Biochemist: Which surface of the target, the ribosomal processing cysteine protease Prp from the Terrabacteria group, does this 87-residue minibinder cover?

Target: MIKVNCVVSNGLISKISIKGHADYDTLGKDIVCAAVSSIVTTTINNVIALEDDTIKYDTKEGNVCITVLRNSKVTDKLLNVMLNMLKELATDYPQNIKIGGLK

Starting binder: MSFEEFFEAFKKASLEEIFILFPAFVLNFVKKSPDDPEKAVDKTEAAEKAFLKLVKKYAKNPDDPDAEEKFNKELAEAFAKIEKKFQ

The predicted pose of the binder on its target:
């Protein structure tokens, strides 16, 4: 089970944590986990390429934590795009991914 | 890596390799519009939506022996359309 938690401060995303992973197999049986990894990596890379001072991230044991360091419309839009993709996956695969931390 | 090299990698790649290559491809695509951050956001969204649509399509058919080839081909076609849309 992948658990996504989002912290919002003053109407803007301040932190996103993504925890958990599939325990076995390649993309054939755990394509949702692999898709989450690809989407999250894409978003982090693109935020940093556009603005190198707005986020930091930490990856340990398959967990990702993104912390917003400076408020930016571009960074907030990209993080919301990522969350919308993850929400869509959670709707279609509720046994594999859950979204929390939003009101 | 050039767009041609990315497209050739998609055609030859396993699904695992494509999921690894996807972030690099999108990054390269976004970097071609360095002075337009709104365009970069739109490019990222278009690429991630196309990717997710195909993930969901092929997750519904896990036993299709051609699923990997079909995924690779359709993703490459989707990116070609997205590239034309943005120039």

Structural biologist: A largely helical face. Binder helix 2 follows the target from I31 to N45, while helix 3 also reaches across to target V74 through D92. All structures and outcomes here are computed by comparing predicted interfaces, not measured. Each design is judged against the reference, the best so far.

Biochemist: Could L15F/V30F/K31N/P37D boost affinity?

Structural biologist: No, predicted binding falls sharply. Binder D37 keeps proline's contact with target V74 but brings a negative charge near target E51. Repulsion may contribute, though the other substitutions could too.

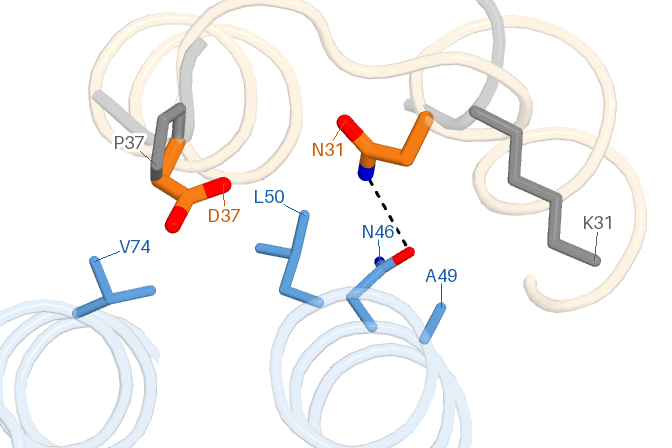
P37D and K31N with target N46, A49, L50 and V74; old side chains are gray, new ones orange and target residues blue. Dashes in these pictures mark polar contacts in a single prediction; the discussion ignores those that don't recur across predictions.

Biochemist: What's the verdict on E16S/F19M/P34K/D63N?

Structural biologist: Favorable: stronger predicted binding, making this the reference. Binder M19 retains only target A34 among phenylalanine's partners, but binder L15 now meets target K29, D30 and I31. Flexible methionine may let that end settle, although no substitution is isolated.

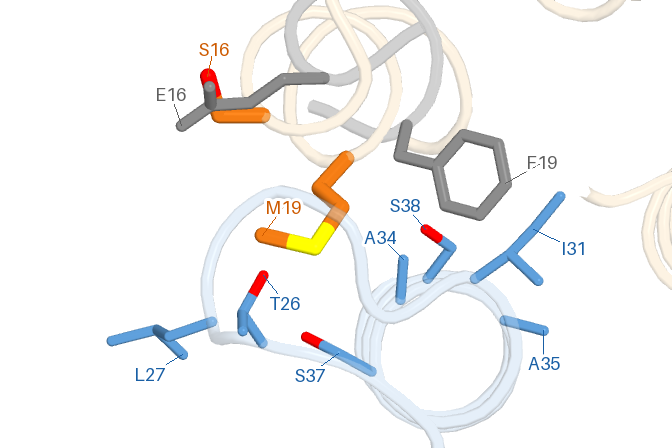
F19M and E16S with target I31, A34, A35 and S38.

Biochemist: What should we expect from F51N?

Structural biologist: Probably much weaker binding. The helix 3 phenylalanine rests against target A35 and S38, whereas asparagine only grazes S38 and I39. A small polar amide apparently cannot replace the ring's broad surface.

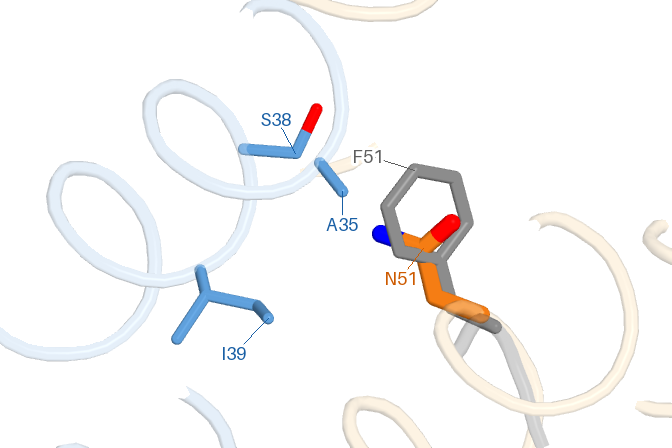
F51N with target A35, S38 and I39.

Biochemist: Does P23S/V26L/V41L/L52Y make a better binder?

Structural biologist: No, a far worse one is predicted. The original side chains touch target T41, T42, L78 and M85, among others. This design cannot be placed reliably, so contacts offer no explanation.

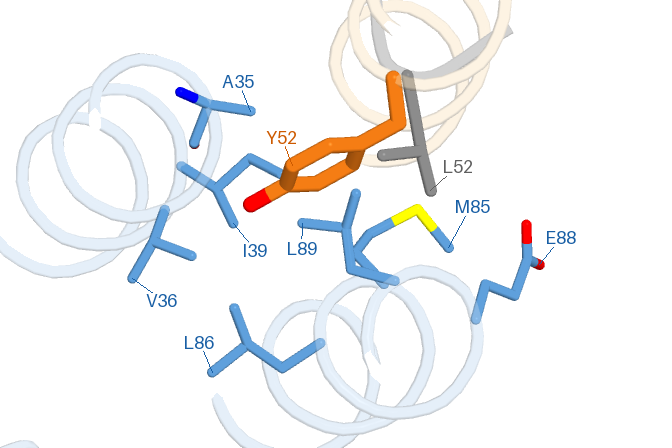
L52Y, laid onto the reference pose, with target I39, M85, E88 and L89.

Biochemist: Does L52Y alone help the binder stick?

Structural biologist: No, modelled binding is worse. Tyrosine keeps leucine's contacts with target M85, E88 and L89 and adds a hydrogen bond to D92. However, binder E48 and K49 lose target M85, and binder A59 loses target Y93, suggesting that the ring displaces its neighbors.

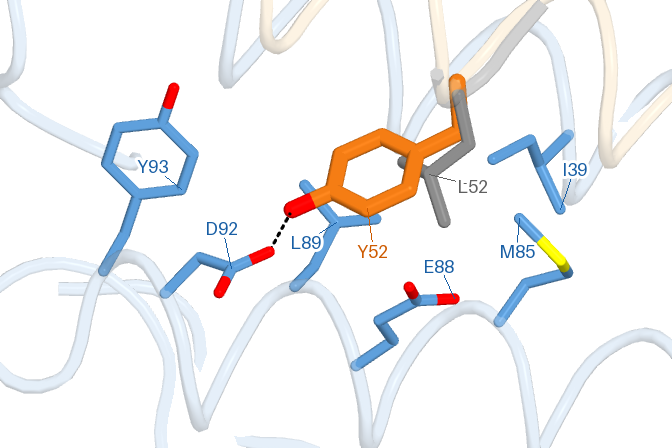
L52Y with target M85, E88, L89, D92 and Y93.

Biochemist: Is P23Y likely to reinforce the interaction?

Structural biologist: No, it is predicted to undermine it badly. Proline sits against target T41; tyrosine reaches N45 instead, and the binder shifts. Its N-terminal residues gain contacts, while its L15 loses target K29 and D30. The ring is probably too bulky here.

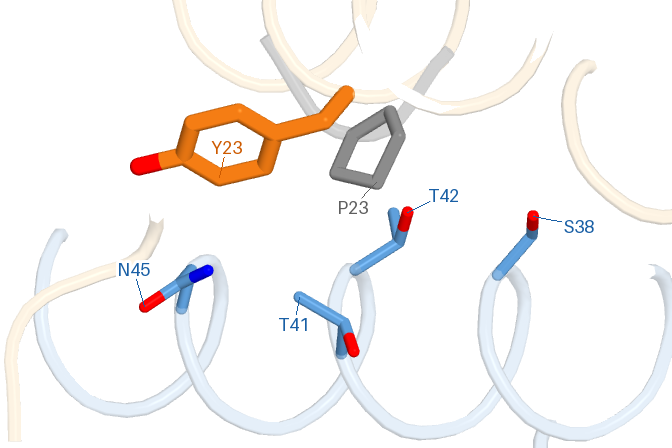
P23Y with target S38, T41, T42 and N45.

Biochemist: Could L27F/E38K/E48V/F51L raise affinity?

Structural biologist: No, a large drop is expected. Binder F27 adds contact with target A49, but valine cannot make glutamate's hydrogen bond to target T43, binder L51 hardly reaches the surface, and K38 has no steady partner. Any of these losses could matter.

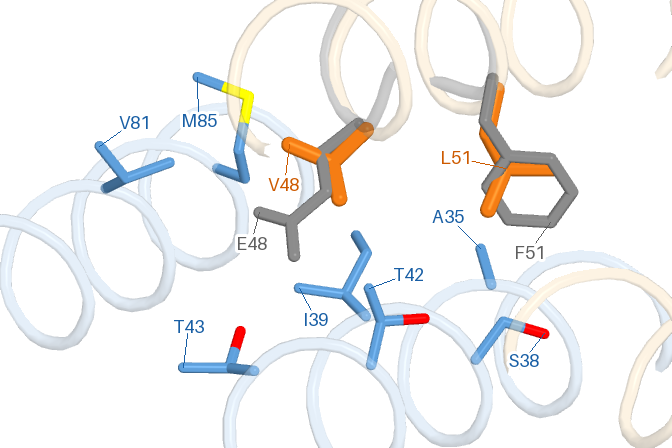
E48V and F51L with target A35, S38, I39, T43 and M85.

Biochemist: What's the verdict on L27A/E45L/E48Q/F51V?

Structural biologist: Unfavorable: far weaker computed binding. The replaced residues supply the hydrogen bond to target T43 and packing around A35, N45 and V81. No dependable arrangement emerges for this design, leaving the cause open.

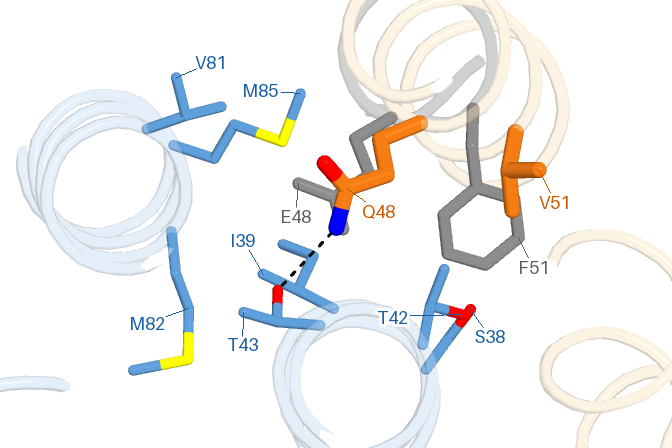
E48Q and F51V with target S38, I39, T42, T43 and M85.

Biochemist: What outcome is expected for E45M?

Structural biologist: Probably greatly diminished binding. Both side chains lie against target V81. Binder K56 gains packing with target E88, and binder L15 loses target D30, but those small changes don't explain so large a drop.

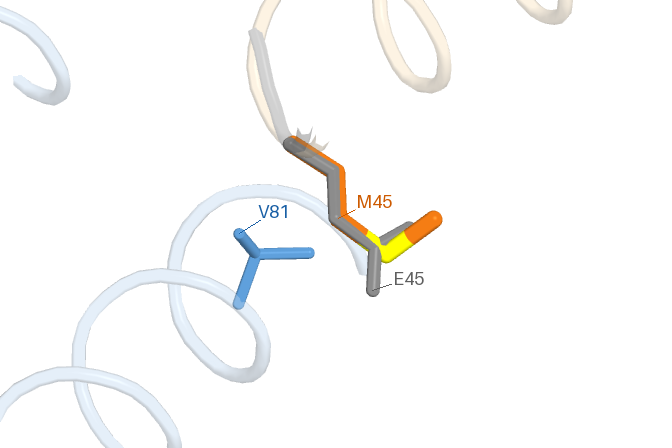
E45M with target V81.

Biochemist: Does E38F improve the binder?

Structural biologist: Yes, it is predicted to, and this becomes the reference. Near the start of helix 3, glutamate only brushes target K77, while phenylalanine nestles against K73, V74 and K77. The lysines' hydrocarbon stems and the valine plausibly form a nonpolar seat for the ring.

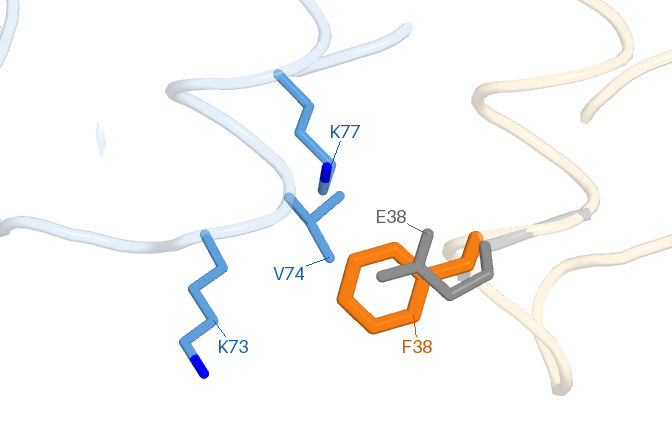
E38F with target K73, V74 and K77.

Biochemist: In your view, does M19L tighten binding?

Structural biologist: No, predicted binding is much worse. Leucine still touches target A34 and gains a backbone hydrogen bond to S38, but binder L15 loses target A34 and binder F22 loses target S38. Unbranched methionine may accommodate those neighbors better.

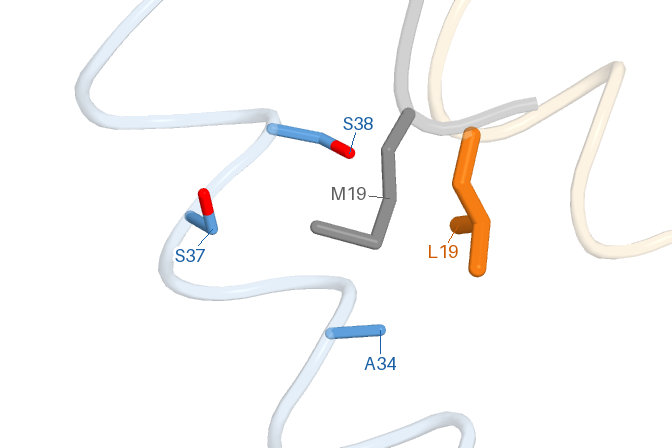
M19L with target A34, S37 and S38.

Biochemist: Would L15F/L27F/F51L/V55L reinforce the interface?

Structural biologist: No, it is expected to weaken greatly. Binder F27 again adds target A49, but binder positions 15, 51 and 55 all loosen their hold around target I31, A35 and S38. Being hydrophobic seems insufficient there without a matching shape.

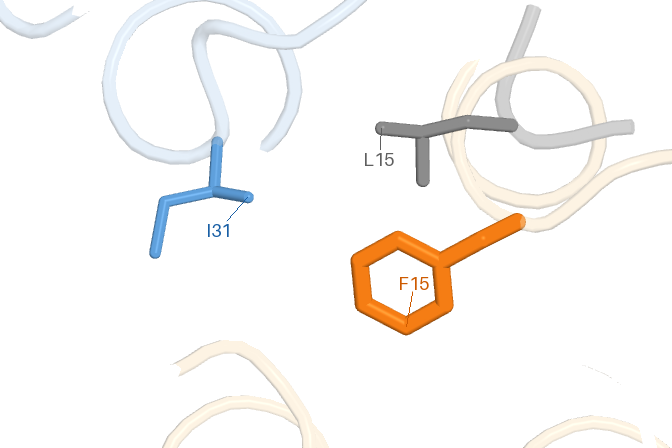
L15F with target I31, the reference binder laid onto the new pose.

Biochemist: Could M19A/V26T/K34L/F71Y boost binding?

Structural biologist: No, computed binding drops steeply. Binder T26 keeps target T42, and the binder's loop residue L34 engages target L50. But alanine no longer reaches target A34, and tyrosine in helix 4 gives up phenylalanine's contact with target I31. Those losses may outweigh the gain.

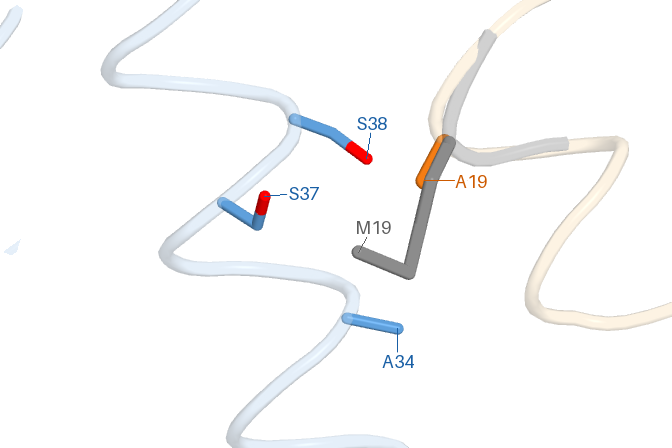
M19A with target A34, S37 and S38.

Biochemist: What's the verdict on L15I/V30S/V55I/A59V?

Structural biologist: Unfavorable: much weaker modelled binding. Binder S30 adds a hydrogen bond to target N46, and binder V59 reaches target I31. Yet binder I15 loses leucine's hold on target D30, I31 and A34, and binder I55 loses target A35, again suggesting that this patch is sensitive to shape.

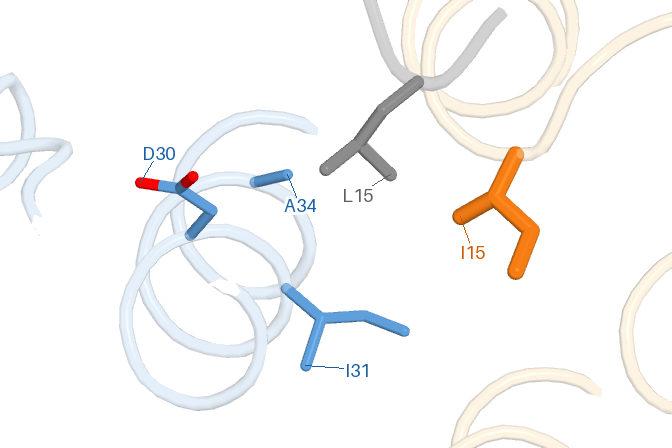
L15I with target D30, I31 and A34.

Biochemist: What is expected of L15W/V30Y/A40L/L52F?

Structural biologist: Probably far poorer binding. Every substitution enlarges a side chain already in contact, around target I31, L50 or M85. Crowding is plausible, but the complex is too uncertain to confirm it.

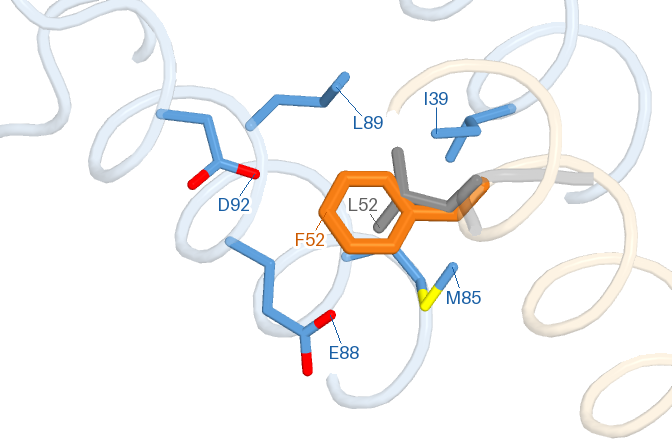
L52F with target I39, M85, E88, L89 and D92.

Biochemist: Does M19L/F22Y/V41I/L52M make a better binder?

Structural biologist: No, the prediction is far worse. The original residues meet target A34, S38, L78 and M85, among others, and no trustworthy placement shows what replaces those contacts. M19L is unfavorable alone, so it may contribute.

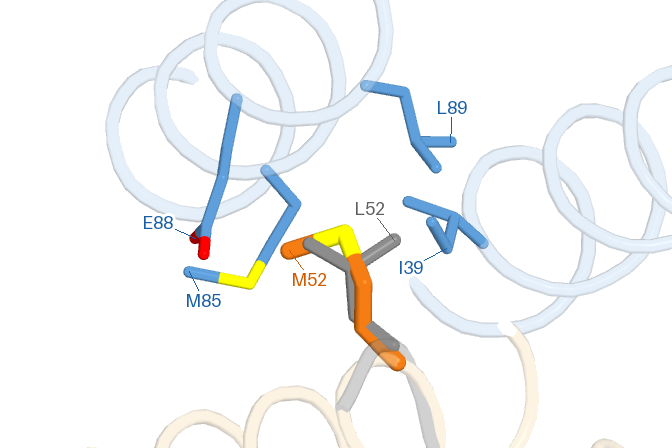
L52M with target I39, M85, E88 and L89.

Biochemist: Does Y58R make the binder stick better?

Structural biologist: No, predicted binding is weaker. This helix 3 tyrosine has no lasting target contact, whereas arginine leans on target I31. That added contact doesn't account for the decline.

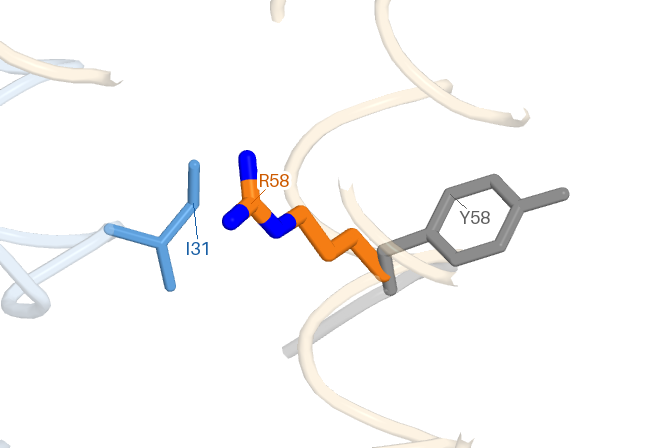
Y58R with target I31.

Biochemist: Is P23S/E48H/K49M/F71M likely to strengthen the interaction?

Structural biologist: No, a large loss is predicted. Binder S23 hydrogen-bonds to target T42, and binder M49 keeps target M85. However, histidine drops the hydrogen bond to target T43, and binder M71 leaves target I31. Either loss may contribute.

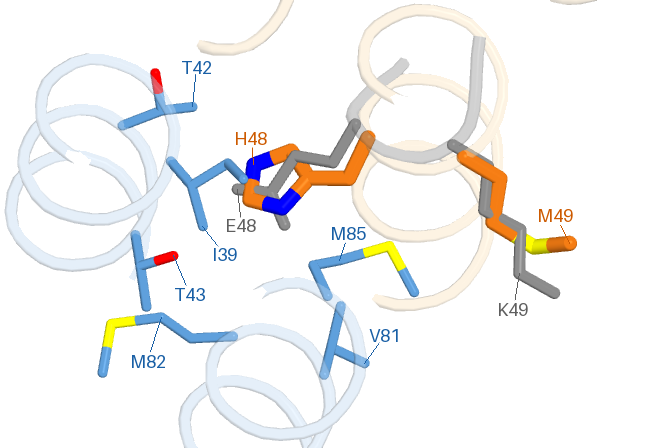
E48H and K49M with target I39, T42, T43 and M85.

Biochemist: Which design comes out best overall?

Structural biologist: The one carrying E16S/F19M/P34K/E38F/D63N. It has a confidently modelled interface and is predicted to bind far better than the start.

Final binder: MSFEEFFEAFKKASLSEIMILFPAFVLNFVKKSKDDPFKAVDKTEAAEKAFLKLVKKYAKNPNDPDAEEKFNKELAEAFAKIEKKFQ

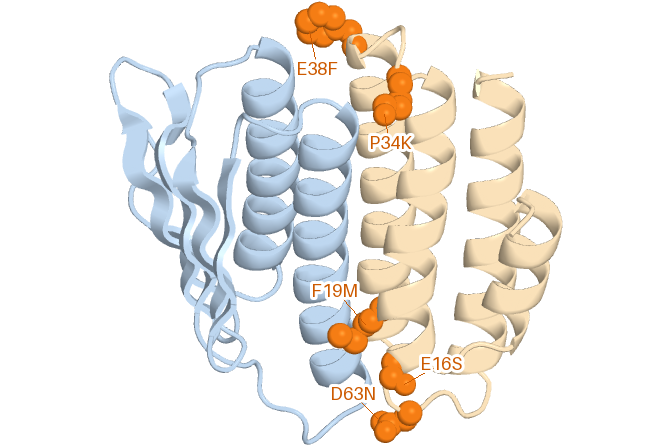
The final complex, with the target pale blue, the binder pale orange and the side chains of E16S/F19M/P34K/E38F/D63N as orange spheres.

Biochemist: So what does this target want from a binder?

Structural biologist: The predictions favor closely fitted nonpolar side chains over target I31, A34, A35 and S38, supplied by binder L15, M19, F22, F51, V55 and F71. Single substitutions support methionine over leucine at 19, phenylalanine over asparagine at 51, and compact proline over tyrosine at 23. At the other end, an aromatic ring at binder position 38 suits target K73, V74 and K77 better than glutamate does.

Along helix 3, the favored design keeps leucine at 52 against target M85 and L89, and glutamate at 45 beside target V81. It also retains hydrogen bonds from binder T44 and E48 to target N46 and T43, and salt bridges from binder K56 to target E88 and D92, though none of these is tested alone.

The predictions argue against bulky rings at binder positions 23 and 52, against loosening the packing around target I31, and against gaining a hydrogen bond at the expense of neighboring contacts.